# Variants of a minibinder against a bacterial cyclic nucleotide-binding protein

The target is a bacterial cyclic nucleotide-binding protein.

Target sequence: MTSRLQEAEVIVWDRLSPFGQAQSFRRHNTIYTPTQPAQTLYLLMSGQVGLHLASREGRLLTMRVVEERQAFGLSVFERDATYDTFAEALTPVRVLAVPRSEVLQAMAEDGTLAMAMLELLGQQRMIVSRRIEEVAFKSVPARLASVLLEMSETQQVAAPQPNRLPRRTHQQLADMINAYRETVTKVINQFRDARLLDVDSSGITLLNPSRLRELAQS

Starting binder: MTPEQVKKRLAEIQRKLDKNFGKIEKGIAVMLATPLGSPEYIEGFKKVLKAFDKIKKNFRQLQDLVLAAS

Predicted starting complex, target first:
């Protein structure tokens, strides 16, 4: 159930957006890096942002795709912290940039906001834990099925069909599941051949979510 | 790392996170139950901030584990 999480995002947006300064980023721009001091909380107005870890080989592992009306840059709560990840604009992006000082002052004045922030950290914890389990225990087809289902579950409420996903490159999917792009391409083709999904110019349609769920569990 | 090693390490980190999240929730509960600006409220918020600092280490440990398992 995500109603507590949805409520938390609304509370954070409503309370902090008046203090935000609008900023824009082009596709593939870096919004922040793990070496930067965490001085800004971001509220996503439009577009999509990827939060990535870098492997020792320099390969990106996507931990989360941030959607419209969601907050990111949660390291601002910690004293003297740097950000946990890279943040990359996956599309053209507009954000509201809220200074750390405004975030902390608002939390000091509002325990409901503090609880909402804790809920957002709880989501971050669950996402990272799920990625650990996927990387450690699942085959590439199982990991791909799992990520496609996760994407369908996390897209915006306004979407009329939850089995309809936005366009993703095979490299973006590979980064999400820690696989070679070539392997993802092969598995996508296998899924298309098995009528589990279809791909067109606007995105991905999950044709058989129940079968994909079975594969994700294998 | 082996899947067994990953599972054991993840459980260890999760236990630390459970403890520290609990401390944050208790501090926030004090804030919600006391008048704004009262000594109890202020002490509650200080405990919340201190516990946020503690979970920084635990989140770093989770990130390290993702990279070690990948």
């Amino acid at each position: 159930m995500t109603s507590r999480l949805q409520e938390a995002e609304v509370i954070v947006w409503d309370r902090l957006s008046p203090f935000g300064q609008a900023q824009s980023f082009r596709r593939h721009n870096t919004i922040y890096t793990p070496t930067q001091p965490a001085q800004t909380l971001y509220l996503l107005m439009s577009g999509q942002v990827g939060l990535h870890l870098a492997s020792r080989e320099g390969r990106l592992l996507t931990m989360r795709v941030v959607e419209e009306r969601q907050a990111f840059g949660l390291s601002v709560f910690e004293r003297d912290a740097t950000y946990d990840t890279f943040a990359e604009a996956l599309t053209p992006v507009r954000v509201l940039a809220v200074p750390r000082s405004e975030v902390l002052q608002a939390m000091a004045e509002d325990g409901t906001l503090a609880m909402a922030m804790l809920e957002l950290l709880g989501q971050q914890r669950m996402i990272v834990s799920r990625r650990i389990e996927e990387v450690a225990f699942k085959s590439v087809p199982a990991r791909l099925a799992s990520v496609l289902l996760e994407m369908s579950e996390t897209q915006q409420v306004a979407a009329p069909q939850p089995n309809r996903l936005p366009r993703r490159t095979h490299q973006q999917l590979a980064d999400m599941i820690n696989a070679y792009r070539e392997t993802v391409t092969k598995v996508i083709n296998q899924f298309r051949d098995a009528r589990l999904l279809d791909v067109d110019s606007s995105g991905i349609t999950l044709l058989n979510p129940s079968r994909l769920r079975e594969l994700a569990q294998s | 790392m082996t899947p067994e090693q990953v599972k054991k390490r993840l459980a260890e980190i999760q236990r630390k996170l459970d403890k520290n999240f609990g401390k944050i929730e208790k501090g926030i509960a004090v804030m919600l139950a006391t008048p704004l600006g009262s000594p109890e409220y202020i002490e509650g918020f200080k405990k919340v901030l201190k516990a946020f600092d503690k979970i920084k280490k635990n989140f770093r440990q989770l990130q390290d584990l993702v990279l070690a398992a990948s």

All structures and effects described here are computed predictions rather than measurements, and real binding may differ.

## 1. Q63→I and S70→W

In the starting binder, Q63 on the second helix lies against target L53 and D84 and hydrogen-bonds to the D84 backbone. S70, the last residue, only grazes target V135 and N178.

With both changes, computed binding goes up, and this candidate becomes the current lead. I63 gives up the hydrogen bond but adds target V128. W70 spreads across target L53, A54, S55, R59, L60 and L61 and hydrogen-bonds to N178, while binder V66 loses touch with L61. A large ring covering these strands is a plausible source of the gain, though this candidate alone cannot separate the two changes.

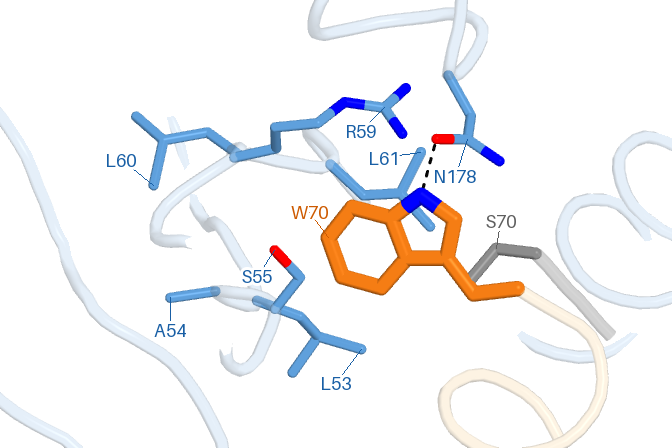
S70→W, with the old side chain in gray, the new one in orange, and target L53, A54, S55, R59, L60, L61 and N178 in blue. Only one of the repeated predictions is pictured each time, with dashes for its possible hydrogen bonds; the discussion ignores those that don't recur across predictions.

## 2. Y41→G

Binder Y41, early in the second helix, rests on target A108 and hydrogen-bonds to its backbone.

The glycine version is expected to be a much weaker binder, so tyrosine stays. G41 makes no lasting contact, and a new one between binder M31 and target A108 does not compensate. The likely cost is the loss of both ring and hydroxyl, and glycine may also loosen the helix.

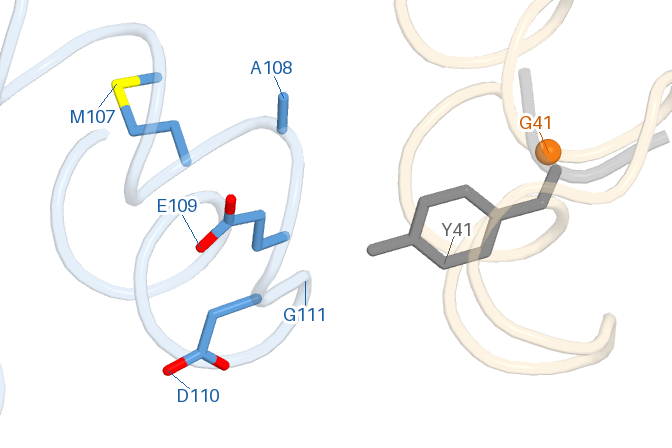
Y41→G beside target M107, A108, E109, D110 and G111.

## 3. Q14→W

On the binder's first helix, Q14 hydrogen-bonds to target R125 and S129, with its backbone also bonding to R125.

Computed binding falls sharply, and the change is dropped. W14 touches target R125, M126 and S129 and still bonds to S129, but the bonds to R125 disappear. Binder L62 also loses contact with target I132. Extra bulk seems a poor substitute for a well-placed amide beside this arginine.

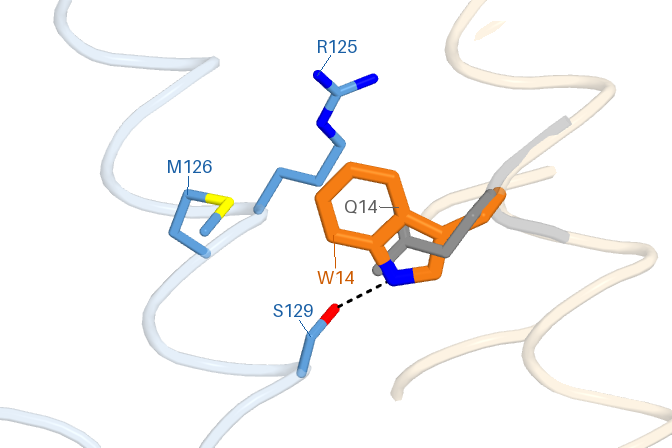
Q14→W with target R125, M126 and S129.

## 4. I63→Q

This candidate restores the starting glutamine at binder position 63, where isoleucine touches target L53, D84 and V128.

Computed binding is about the same, and the current lead keeps I63. Q63 contacts L53 and D84 but not V128. Binder F59 gains target L121, and binder W70 loses L53. Since this candidate differs from the start only by W70, the tryptophan appears to account for the earlier gain.

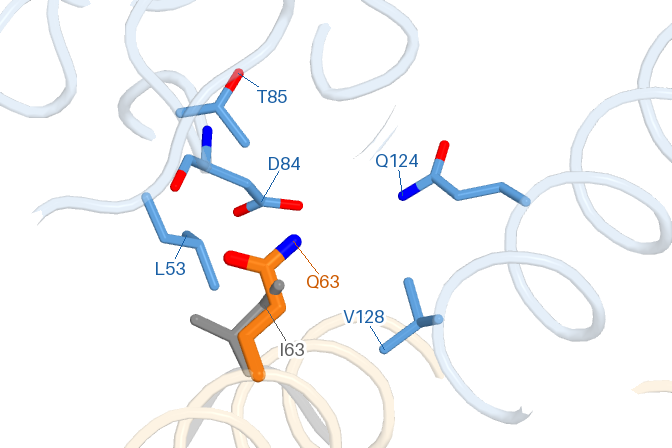
I63→Q among target L53, D84, T85, Q124 and V128.

## 5. V6→L and D18→V

Both changes are on the binder's first helix. V6 sits against target A136 and F137, and D18 forms a salt bridge with target R125.

This candidate is expected to bind far more weakly, and neither change is kept. The binder shifts on the target, leaving L6 without a steady partner and V18 just brushing target M126. The salt bridge is gone, as are the bonds from binder Q14 to R125. Binder E25 now pairs with target R4 but also approaches the like-charged E119. Losing the hold on R125 could explain the drop, although L6 may contribute.

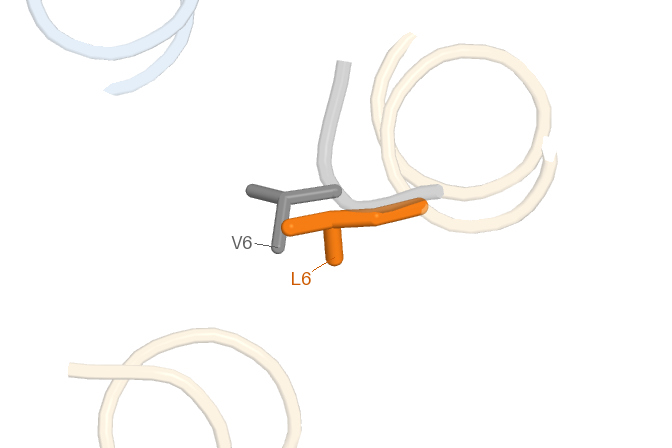
V6→L, with the old binder laid onto the new pose and no target residue near enough to draw.

## 6. F59→I

Binder F59, on the second helix, leans on target Q124 and R125.

Isoleucine is expected to make a stronger binder, and it joins the current lead. I59 keeps both neighbors and adds target L121. Elsewhere, binder F52 reaches target M117 and L118, binder L49 reaches target L104, and binder F21 loses R125. A smaller hydrophobic side chain may let the second helix settle more closely against the target.

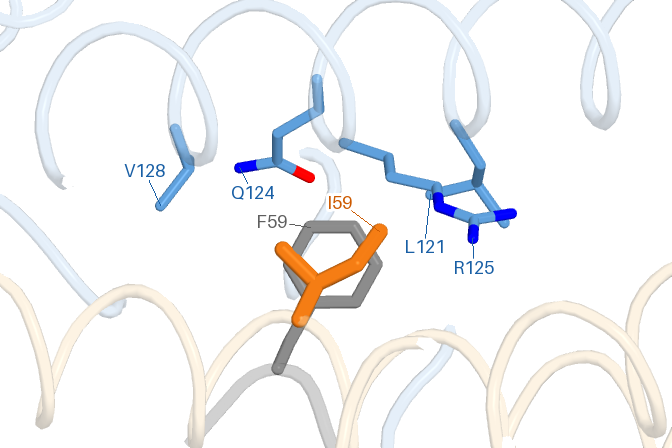
F59→I with target L121, Q124, R125 and V128.

## 7. V66→G

Near the end of the second helix, binder V66 nestles among target L53, M63, R131, I132 and V135.

Computed binding goes down, so valine is retained. G66 makes only glancing contact with I132, and binder L10 loses that residue too. Removing the side chain probably leaves a largely hydrophobic hollow unfilled between the target's strands and its helix.

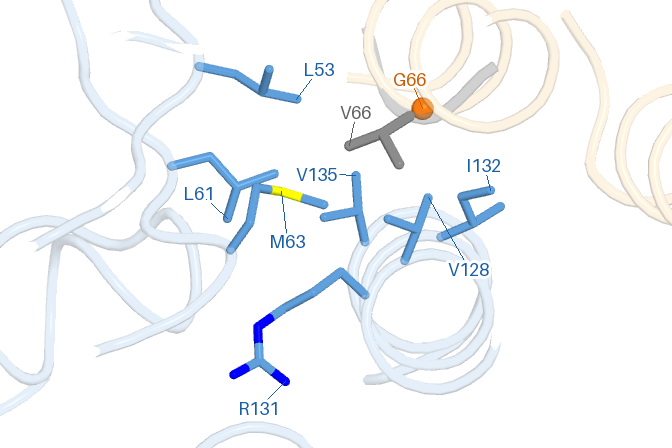
V66→G surrounded by target L53, L61, M63, V128, R131, I132 and V135.

## 8. D18→A

Here binder D18, the salt-bridge partner of target R125, is changed on its own.

The result is a large drop in computed binding, and D18 stays. A18 has no stable contact, and the binder adopts a different pose. Alanine suits helices well, so the missing charge pair is the likelier cause. Losing D18 could therefore have been enough to sink candidate 5, although V6→L remains untested alone.

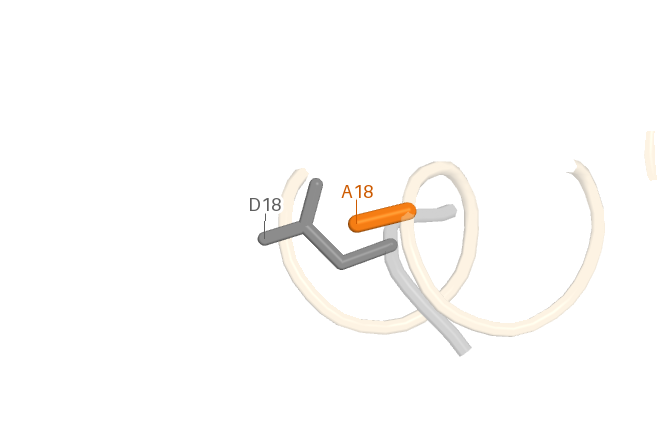
D18→A, with the old binder overlaid on the new pose and no target residue close enough to show.

## 9. I63→Q

Glutamine is tried at binder position 63 again, now alongside I59. The isoleucine it replaces contacts target L53, D84 and V128.

Computed binding holds level, and the current lead is unchanged. Q63 keeps those neighbors and hydrogen-bonds to target D84 and Q124. Among other adjustments, binder K56 gains target L121 and a bond to Q124, binder F21 regains target R125, and binder I59 loses L121. The new hydrogen bonds may only repay the cost of taking polar groups out of water.

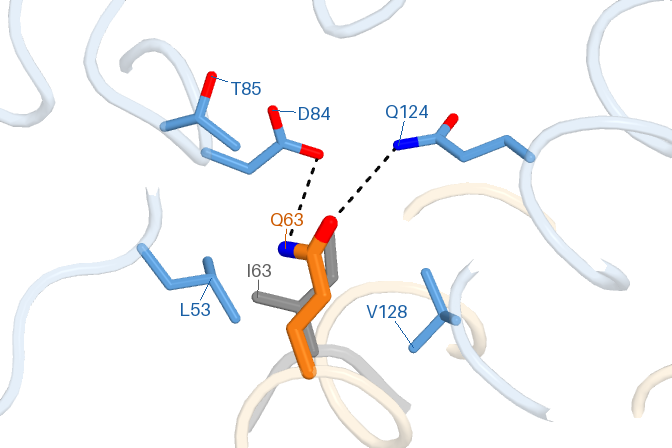
I63→Q with target L53, D84, T85, Q124 and V128.

## 10. I24→A

Binder I24, on the first helix, touches target L118.

Computed binding rises, and A24 is carried into the current lead. Alanine still reaches L118. Binder F21 and K56 gain the same contacts as in candidate 9, where binding was predicted to be unchanged, while binder L49, I59 and R60 lose packing against target L104, L121 and E78, respectively. The contacts do not explain the gain well. Alanine may relieve crowding or favor the helix more than isoleucine does.

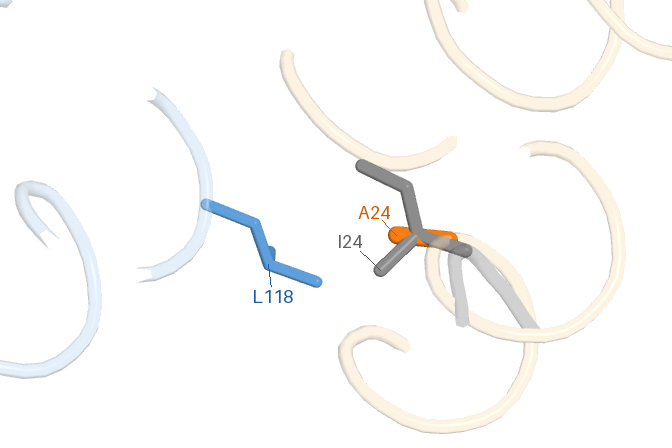
I24→A next to target L118.

## 11. F45→Y

On the second helix, binder F45 lies over target M107 and A108.

The tyrosine candidate is expected to bind about equally well and is not adopted. Y45 keeps both contacts and adds a hydrogen bond to the backbone of target L104. The ring common to both residues probably does the useful work.

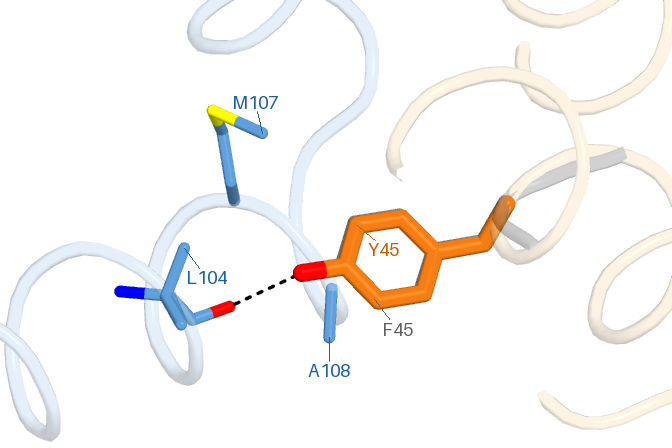
F45→Y with target L104, M107 and A108.

## 12. L32→F and L62→E

Binder L32, late in the first helix, touches target G111. Binder L62, on the second, meets target V128 and I132.

Together the changes leave computed binding much as it was, so both leucines remain. F32 extends to target T112, and E62 keeps its neighbors while hydrogen-bonding to target S129. Binder Y41 loses a bond to the backbone of target D110. Glutamate's carbon chain may stand in for leucine, though opposing effects of the two changes could also cancel.

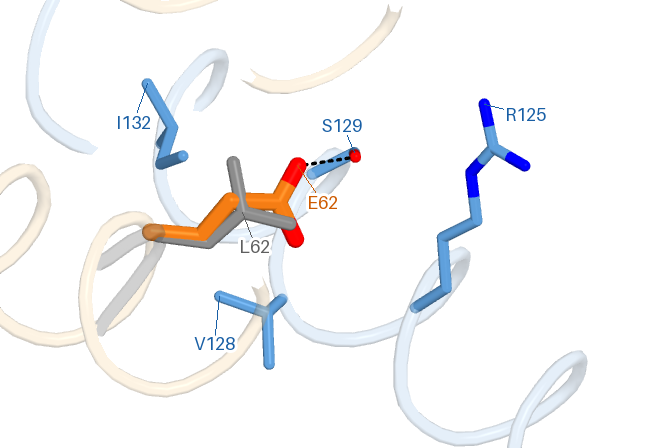
L62→E near target R125, V128, S129 and I132.

## 13. D18→E and I63→K

In the current lead, D18 pairs with target R125, and I63 sits against target L53, D84 and V128.

No clear change in computed binding follows, and the pair is not carried forward. E18 preserves the salt bridge, while K63 keeps the old contacts, adds target T85 and forms a salt bridge with D84. Binder Q14 loses its backbone bond to R125, and binder W70 loses target A54. Set beside valine and alanine, glutamate suggests that negative charge matters more than exact length at position 18.

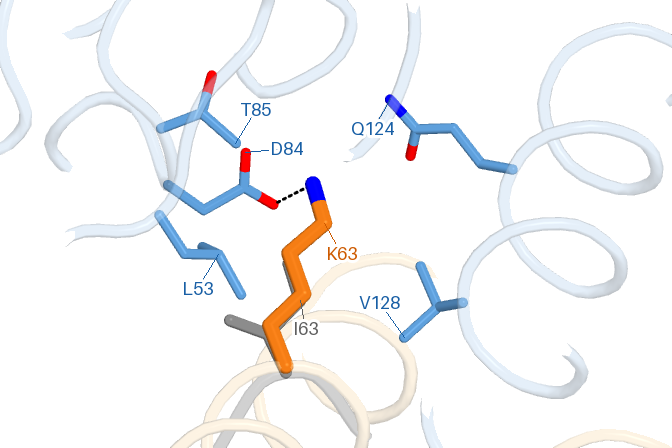
I63→K among target L53, D84, T85, Q124 and V128.

## 14. I63→Q and V66→L

These binder positions lie about a helical turn apart. I63 contacts target L53, D84 and V128, and V66 now touches target L53 and I132.

This candidate is predicted to be on a par with the current lead, which stays. Q63 adds a hydrogen bond to D84. L66 keeps I132 and trades L53 for target L61, M63, R131 and V135, while binder W70 loses target A54. The hollow seems to accept either valine or leucine, with no evident reward for the larger one.

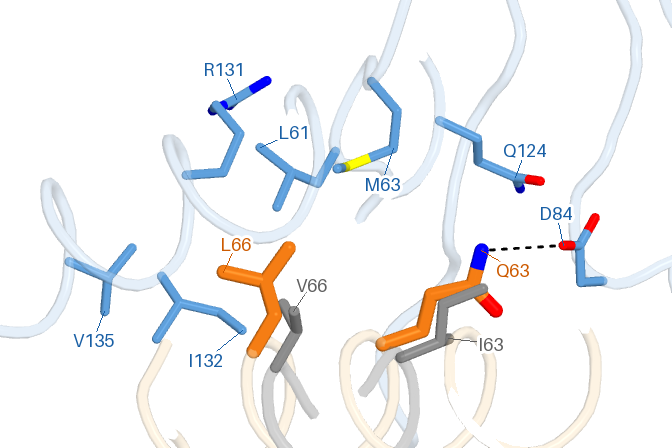
V66→L and I63→Q with target L61, M63, D84, Q124, R131, I132 and V135.

## 15. L32→T

Binder L32, which rests against target G111, is now changed alone.

Computed binding is essentially unchanged, and leucine is kept. T32 has no persistent contact, and binder Y41 again loses its bond to the backbone of target D110. Both interactions therefore look dispensable.

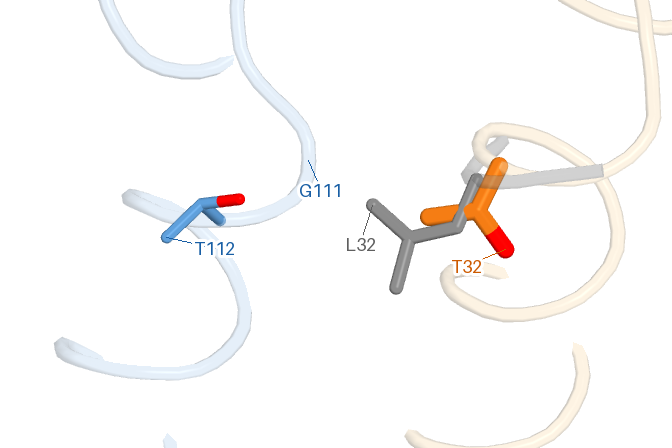
L32→T beside target G111 and T112.

## 16. L10→F

Binder L10, on the first helix, contacts target I132.

Phenylalanine is expected to give a comparable binder, so the current lead stands. F10 keeps I132 and also reaches target S129. There appears to be room for a ring here, but little to gain from it.

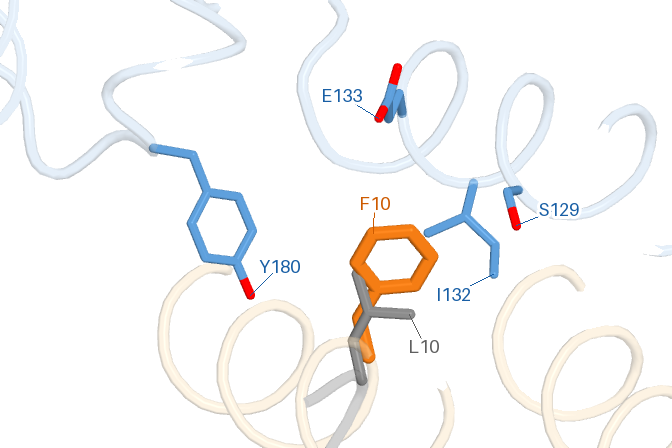
L10→F with target S129, I132, E133 and Y180.

## 17. L17→Q and K57→N

Binder L17 lies along target R125, and binder K57 touches E78 in a target loop.

Computed binding stays about where it was, and neither change is taken up. Q17 still lies against R125, and N57 hydrogen-bonds to E78. Both sites face charged target side chains, which may be why these polar replacements are tolerated together.

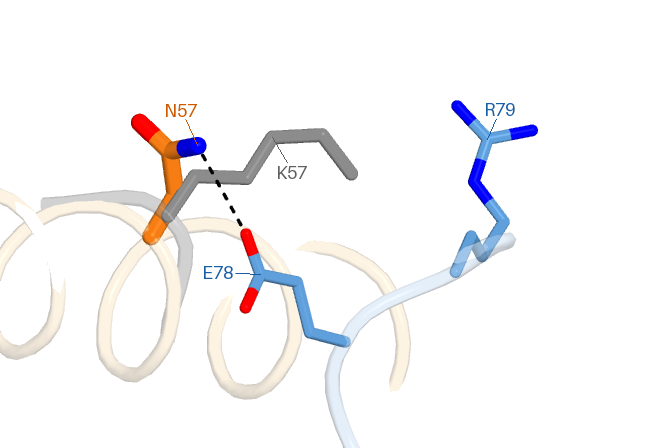
K57→N near target E78 and R79.

## The best design and what this target wants

Candidate 10 is the best overall. It carries I24→A, F59→I, Q63→I and S70→W, has a confidently predicted interface, and is expected to be a much stronger binder than the start.

Final binder: MTPEQVKKRLAEIQRKLDKNFGKAEKGIAVMLATPLGSPEYIEGFKKVLKAFDKIKKNIRQLIDLVLAAW

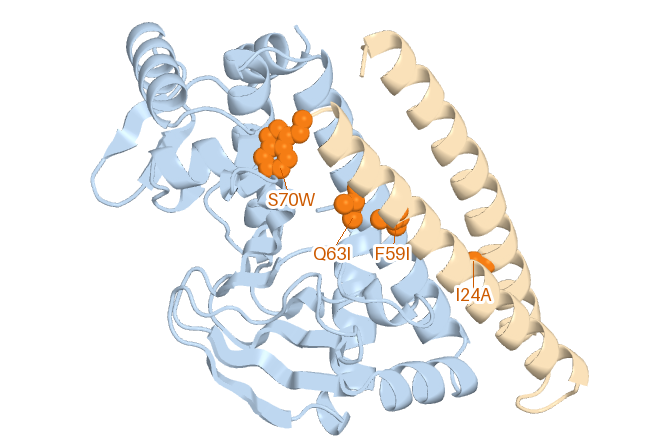
The final complex, with the target in pale blue, the binder in pale orange and side chains that differ from the start as orange spheres.

The predictions favor a polar anchor around target R125, made of an acidic residue at binder position 18 and glutamine at 14. They also favor tyrosine at binder position 41 against target A108, tryptophan at 70 across the strands around target L53 and L61, and an aliphatic side chain such as valine or leucine at 66. Binder F21, I28 and F52 cover the hydrophobic helix face around target L118, though no candidate tests them.

Beside that face, smaller residues do better in the predictions: alanine over isoleucine at binder position 24, and isoleucine over phenylalanine at 59. Binder positions 10, 17, 32, 45, 57, 62 and 63 tolerate the replacements tried, some only tested in pairs, and added hydrogen bonds or salt bridges there bring no clear computed benefit. The changes to avoid in the binder are removing the charge at 18, putting a bulky ring at 14, and cutting 41 or 66 back to glycine.